# Side-chain swaps in a minibinder for a pentapeptide repeat protein

The target was a pentapeptide repeat-containing protein from *Mesorhizobium*.

Target sequence: MLGGRIKQRIVSTVLAVGLGTSYSTAFDLDAVERLRSKAICADCDLSGASMTGSYLPGAILTNANLTGVDLKESNMNGADLSRANFSGAELSGASLNYANLSGANLSNANLSKASLSGANLSNASLSGAVLTGASLRGARLAQVQLSGANLEGANLHLVLT

Starting binder: MIKVRIVKGKLTDEELAKYEFVSSDDDGYTHYKRKVGNTESYLSEDDETGETTTLYIENDDEQ

A model of the two together, with the target as the first chain:
């Protein structure tokens, strides 16, 4: 398999296929392609990308910029998302079981009904996050920031500090 | 500064009655919430054993 990374500037005319409001202005479409092909995109800028339903178990996204990303109903079980920036991300229904989210910024993220069982959320910020109906069974929450978070209906069984 | 505190144990019926029921899930847990002043708490109870885990969020009074 030819595994070379394609470095390409995406021009707006290539991205005008959407329904008038679906412009891809992602700053690094190469990053999206690397993630899809190699499951490794550390330090990538994926901000605002639409990746609903993505299959990314074990992906390496350390320090990635995922602000405002759409990863609804995606599978990121076991992923390394340490120090990733998920501020304002859409993660409802996502599966993040046993993911490493240590030090991640999840402020104002929508994690409703997400599965975070066994996830490492130590030192993460969940300020203002929506965790309604999420599973946090066995999650590590040492030094997590939860100001303004909504945990209604979240499963807190066996959580650790 | 906001601190997270987690308490595990069993609540008496009297203590649990101070909480608002939120939901029951298919995994055998019942979830409750409570707010007293600036303290929000979220509680999960194991329906079989009665064991609880309660997460307390202490918000500062910010103006």
């Amino acid at each position: 398999m030819l595994g070379g990374r394609i470095k390409q500037r995406i021009v707006s005319t290539v991205l005008a296929v959407g329904l008038g409001t679906s412009y891809s202005t992602a700053f690094d479409l190469d990053a999206v392609e690397r993630l899809r092909s190699k499951a490794i995109c550390a330090d990538c800028d994926l901000s605002g990308a639409s990746m609903t339903g993505s299959y990314l178990p074990g992906a390496i996204l350390t320090n990635a910029n995922l602000t405002g990303v759409d990863l609804k109903e995606s599978n990121m079980n076991g992923a390394d998302l340490s120090r990733a920036n998920f501020s304002g991300a859409e993660l409802s229904g996502a599966s993040l079981n046993y993911a490493n989210l240590s030090g991640a910024n999840l402020s104002n993220a929508n994690l409703s009904k997400a599965s975070l069982s066994g996830a490492n959320l130590s030192n993460a910020s969940l300020s203002g996050a929506v965790l309604t109906g999420a599973s946090l069974r066995g999650a590590r929450l040492a030094q997590v920031q939860l100001s303004g978070a909504n945990l209604e209906g979240a499963n807190l069984h066996l959580v650790l500090t | 500064m906001i601190k997270v505190r987690i308490v595990k144990g069993k609540l008496t019926d009297e203590e649990l009655a101070k909480y608002e029921f939120v939901s029951s899930d298919d995994d055998g847990y019942t979830h409750y919430k409570r707010k007293v002043g600036n303290t929000e708490s979220y509680l999960s109870e194991d329906d079989e054993t009665g064991e609880t885990t309660t997460l307390y969020i202490e918000n500062d009074d910010e103006q």

All structures and binding effects described here were predicted by computation, and none was measured.

## The central strands and their flanks

Round 1 put serine in place of the binder's Val4, methionine in place of His31 and phenylalanine in place of Asn59. Compared with the starting design, the first reference, this was predicted to reduce affinity sharply. Val4 had rested against target Val144 and Leu146, while His31 had hydrogen-bonded to the backbone of target Ala154. The variant could not be placed reliably on the target.

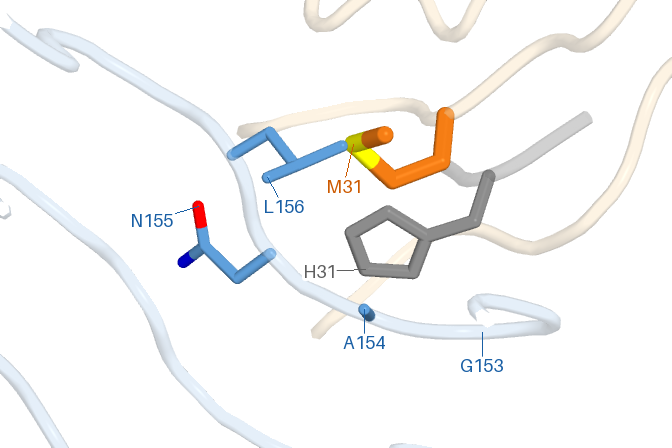
Methionine (orange) in place of His31 (gray), beside target Gly153 through Leu156 (blue). These views use one predicted model apiece and draw its polar contacts as dashes; only those that persist from model to model count as bonds in the text.

In round 2, valine in place of His31 and phenylalanine in place of Asn59 conferred diminished predicted binding. Even with Val4 intact, no dependable complex emerged. Valine's side chain cannot form histidine's hydrogen bond, though Phe59 may also have hurt.

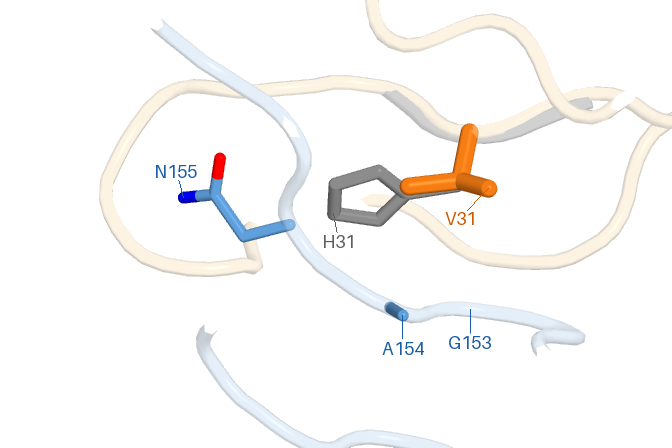
Valine in place of His31, overlaid on the reference pose near target Gly153, Ala154 and Asn155.

Round 3, with phenylalanine in place of both Glu40 and Thr53, was predicted to be detrimental to binding. Thr53 had sat against target Leu156, whereas Glu40 had only grazed target Ala149. A ring may have crowded that leucine, but the new geometry was uncertain.

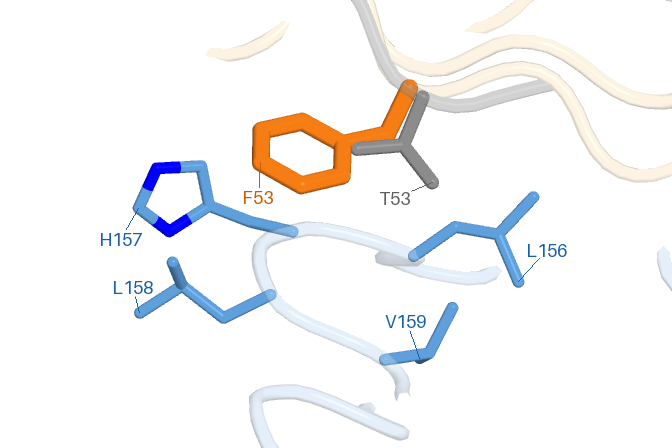
Phenylalanine in place of Thr53, beside target Leu156 through Val159.

Round 4 examined valine in place of both Lys33 and Leu55, with threonine in place of Ser44. The prediction was little change in binding, and the reference stood. Thr44 kept a hydroxyl and serine's hydrogen bonds to the target backbone at Ala154 and Leu156. Val33 gave up a salt bridge to target Glu152, and Val55 no longer reached target Leu146 or Leu151, so those contacts were apparently dispensable or compensated.

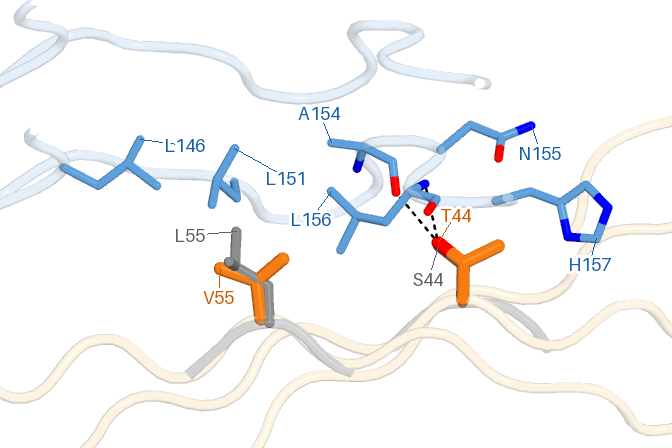
Threonine in place of Ser44 and valine in place of Leu55, near target Leu146, Leu151, Ala154 and Leu156.

In round 5, introducing glutamate in place of Ser23, phenylalanine in place of Tyr29 and arginine in place of Asn59 was expected to lower binding greatly. Tyr29 had lain against target Arg137, Asn155 and His157, hydrogen-bonding to the histidine. Phenylalanine lacks its hydroxyl, but without a trustworthy complex the cause remained open.

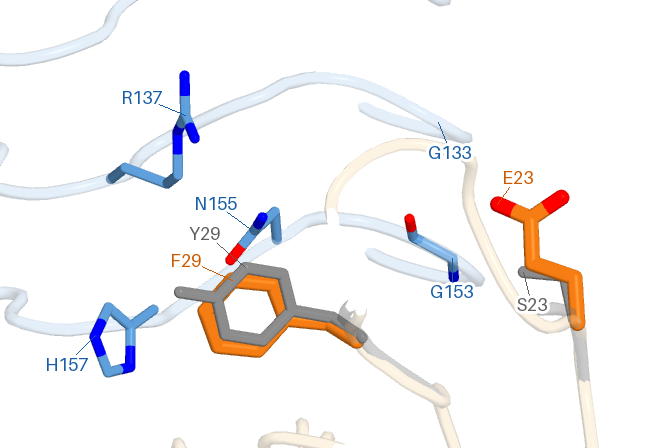
Phenylalanine in place of Tyr29 and glutamate in place of Ser23, overlaid on the reference pose near target Arg137, Gly153 and His157.

The round 6 variant carried leucine in place of Ile2, glutamine in place of His31 and valine in place of Leu43, and its computed affinity decreased steeply. Its placement was unresolved. Of the three original residues, only His31 had made substantial contact, suggesting that flexible glutamine was a poor substitute for the ring.

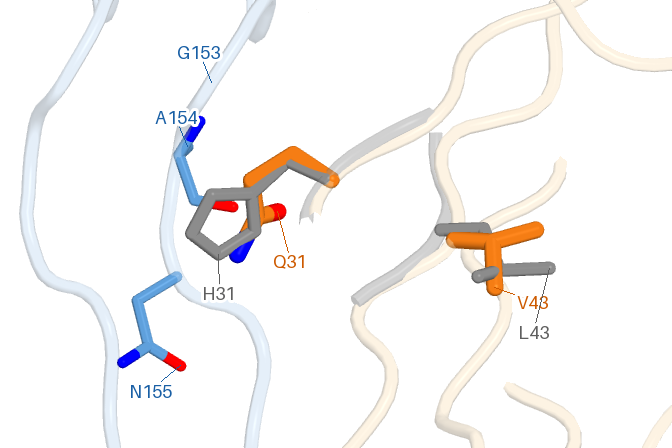
Glutamine in place of His31 and valine in place of Leu43, overlaid on the reference pose near target Gly153 through Asn155.

In round 7, arginine in place of Tyr29 and tyrosine in place of Asp46 were predicted to reduce affinity severely. No reliable arrangement was found. Arg29 may have been repelled by target Arg137, or the bulky Tyr46 may have crowded target His157.

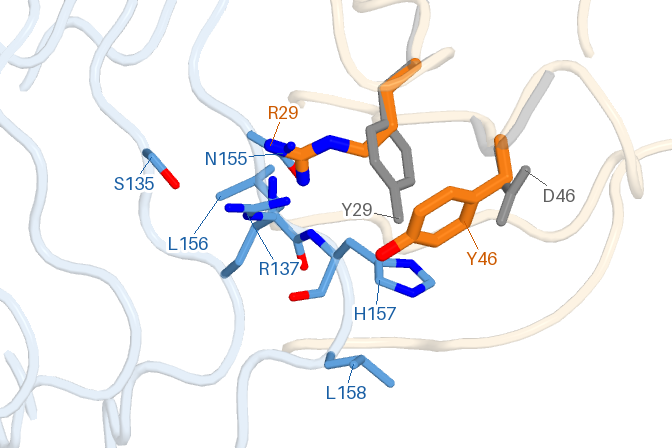
Arginine in place of Tyr29 and tyrosine in place of Asp46, overlaid on the reference pose near target Arg137, Asn155 and His157.

## The rim and the leucine patch

Round 8 put leucine in place of Ile2, asparagine in place of Ser23 and serine in place of Asp46. Together they conferred improved predicted binding, and the variant became the reference. The contacts did not explain the gain: position 2 stayed free, position 23 still skimmed target Gly153, and position 46 lost its faint touch on target His157.

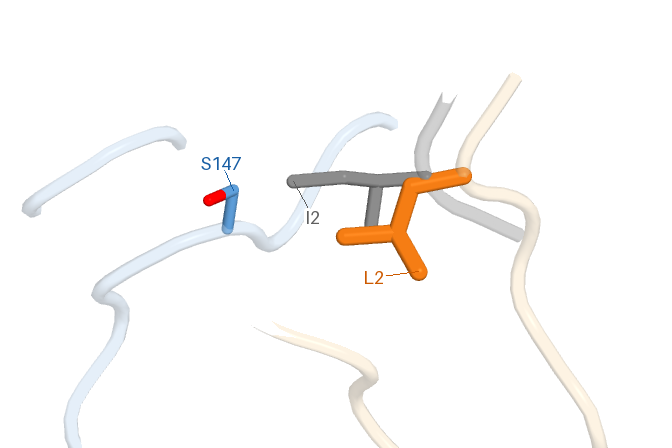
Leucine in place of Ile2, with target Ser147.

Applied alone in round 9, isoleucine in place of Leu55 was predicted to be beneficial for binding and was carried forward. Ile55 held target Leu151 and Leu156 but released Leu146. Meanwhile Tyr42 gained contact with target Asn150, and Val4 lost target Val144. Since the two side chains are isomers, the benefit probably came from shape, isoleucine branching closer to the backbone.

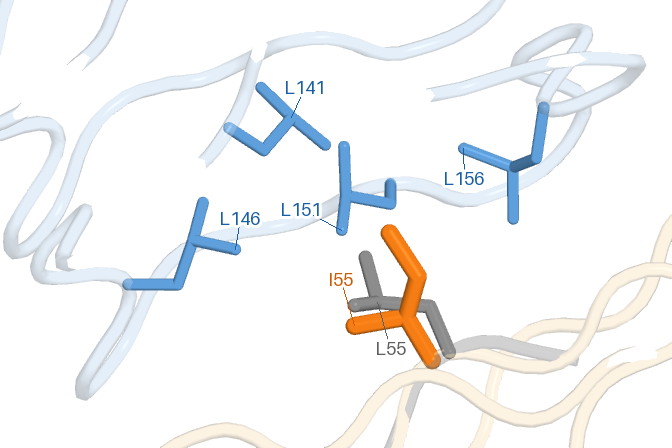
Isoleucine in place of Leu55, among target Leu141, Leu146, Leu151 and Leu156.

Round 10 examined glutamate in place of Leu2 and isoleucine in place of Tyr29. The prediction was enhanced binding, and both swaps entered the reference. Ile29 kept target Asn155 and His157 but left Arg137, to which the tyrosine had by then been hydrogen-bonded, so that bond appeared unnecessary. Ile55 regained target Leu146, and Lys8 replaced Ile6 against target Val159. Glu2 made no lasting contact, although its share of the gain could not be separated.

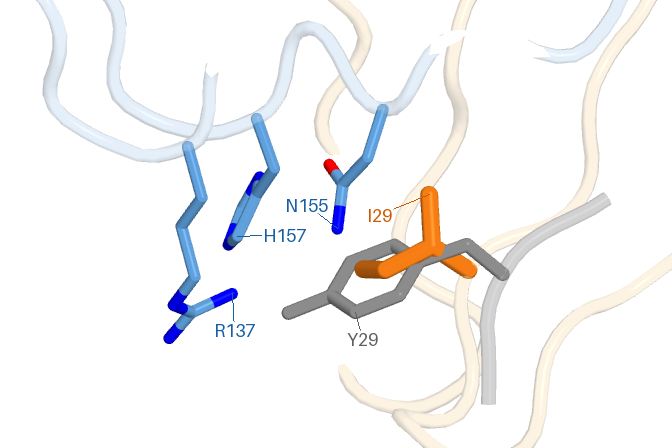
Isoleucine in place of Tyr29, beside target Arg137, Asn155 and His157.

## The first strand and the target's C-terminal stretch

The round 11 variant had serine in place of Val22 and tryptophan in place of Thr53, and its modelled affinity decreased greatly. Trp53 spread across target Leu156 through Val159 but forfeited threonine's hydrogen bond to the Leu156 backbone. Lys8 also lost its bond to target Val159, and Ser22 scarcely reached target Glu152, where valine had packed. Broader coverage apparently did not repay these losses.

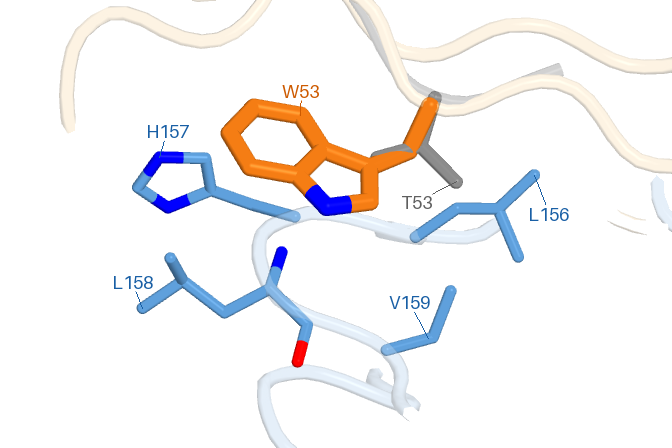
Tryptophan in place of Thr53, beside target Leu156 through Val159.

In round 12, isoleucine in place of Val4 and arginine in place of Lys8 were predicted to reduce affinity. Ile4 reached target Val144, but Ile55 lost target Leu146. Arg8 kept the backbone hydrogen bond to target Val159 without lysine's packing there. Even these conservative enlargements seemed to disturb the fit.

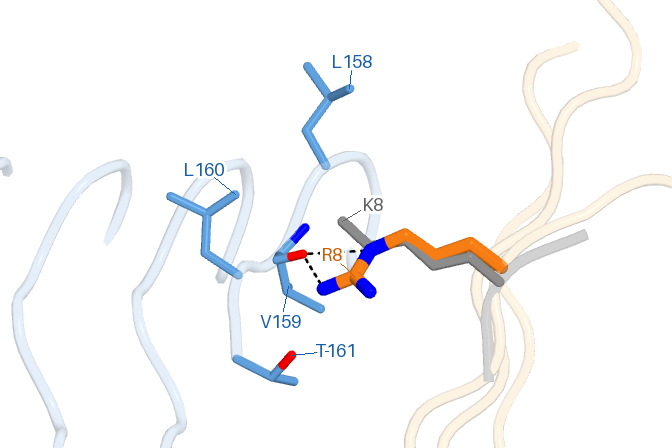
Arginine in place of Lys8, near target Leu158 through Thr161.

Judged against the reference, round 13's tryptophan in place of Val4 and serine in place of Asp27 conferred much weaker predicted binding. Trp4 added target Leu141, Val144 and Thr161 to its contacts and bonded to the Val144 backbone, while position 27 remained marginal. However, Ile6 lost target Leu141 and Thr53 lost its bond to target Leu156, suggesting that the large ring displaced other parts of the interface.

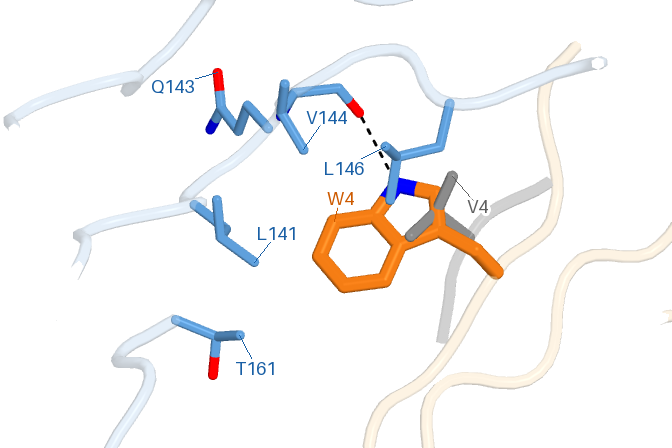
Tryptophan in place of Val4, near target Leu141, Val144, Leu146 and Thr161.

Round 14 combined isoleucine in place of Val4, tyrosine in place of His31 and threonine in place of Ser44, and was predicted to be detrimental to binding. Tyr31 covered target Gly153 through Asn155 without histidine's bond to Ala154, and Ile29 lost target Asn155. Thr44 again preserved its hydrogen bonds, making position 31 the likelier cause, though Ile4 could not be excluded.

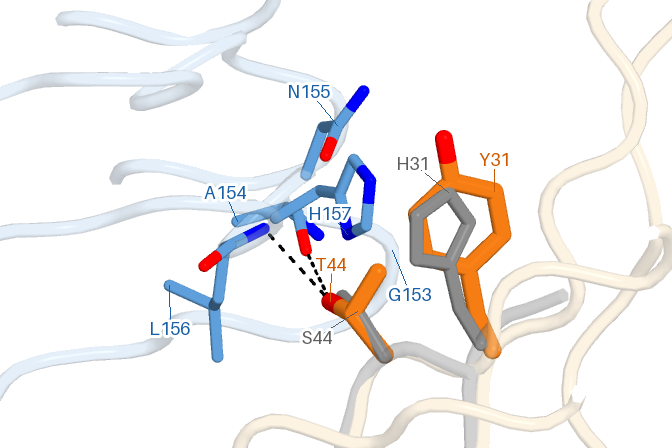
Threonine in place of Ser44 and tyrosine in place of His31, along target Gly153 through His157.

## The binder's outer surface

In round 15, introducing aspartate in place of Val36, arginine in place of Glu58 and asparagine in place of Gln63 was expected to lower binding sharply. Only Glu58 had even brushed the target, at Ser147, and the variant's position was indeterminate, so contacts offered no explanation. Aspartate suits β-strands less well than valine and may have unsettled the binder's third strand.

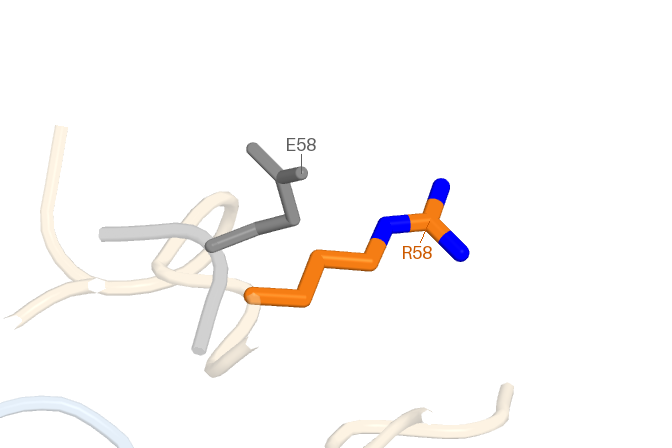
Arginine in place of Glu58, with no target residue close enough to show.

The round 16 variant carried lysine in place of Glu45 and arginine in place of Glu58. Its predicted affinity increased, and it became the reference. Neither new side chain held the target steadily, but Asp25 gained a hydrogen bond to target Asn155, while Lys8 lost its packing against target Val159. The charge reversals presumably acted indirectly, and Arg58 alone now seemed an unlikely cause of the preceding loss.

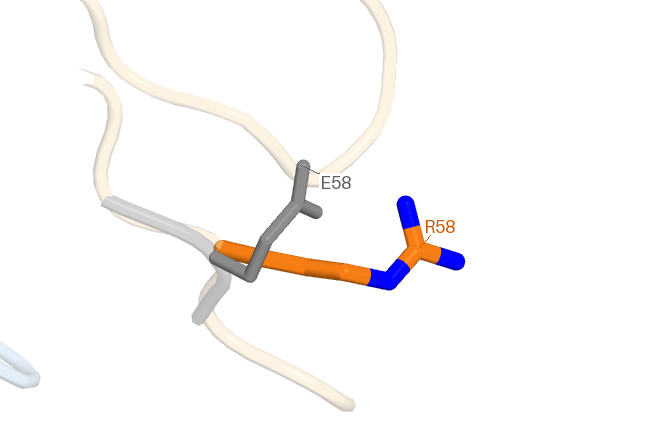
Arginine in place of Glu58, with no target residue near enough to draw.

## The interface as a whole

The round 16 design was the best overall, with predicted binding far better than at the start. It retained Glu2, Asn23, Ile29, Lys45, Ser46, Ile55 and Arg58.

Final binder: MEKVRIVKGKLTDEELAKYEFVNSDDDGITHYKRKVGNTESYLSKSDETGETTTIYIRNDDEQ

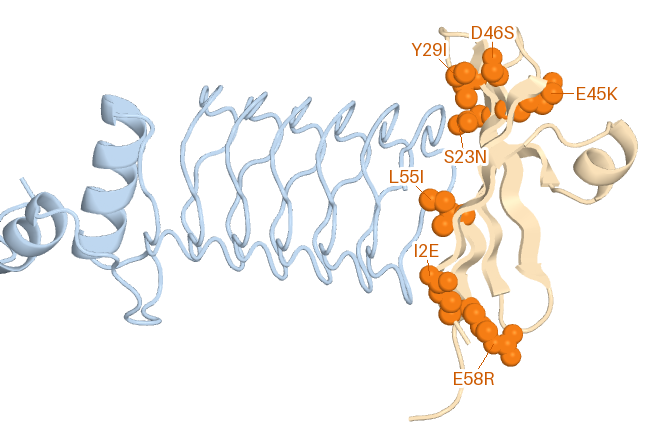
The final complex, with the target pale blue, the binder pale orange and side chains changed from the start as orange spheres.

The predictions favored polar side chains that hydrogen-bonded to the target's backbone: His31 to Ala154, Ser44 to Ala154 and Leu156, Thr53 to Leu156, and Lys8 to Val159. Threonine appeared tolerable at position 44. Every variant lacking His31 or Thr53 fared worse, though each carried other swaps.

They also favored moderately sized aliphatic side chains. Val4, Ile6, Ile55 and Ile57 together covered target Leu141, Leu146, Leu151 and Leu156, and Ile55 was the only improvement shown in isolation. At the rim, Ile29 sufficed against target Asn155 and His157, while Val22, Lys33 and Tyr42 met target Glu152.

The predictions argued against large aromatics at binder positions 4 and 53 and, more tentatively, against arginine at 29 or aspartate at 36. Added bulk was disfavored when it came at the cost of the existing hydrogen bonds to the target's backbone.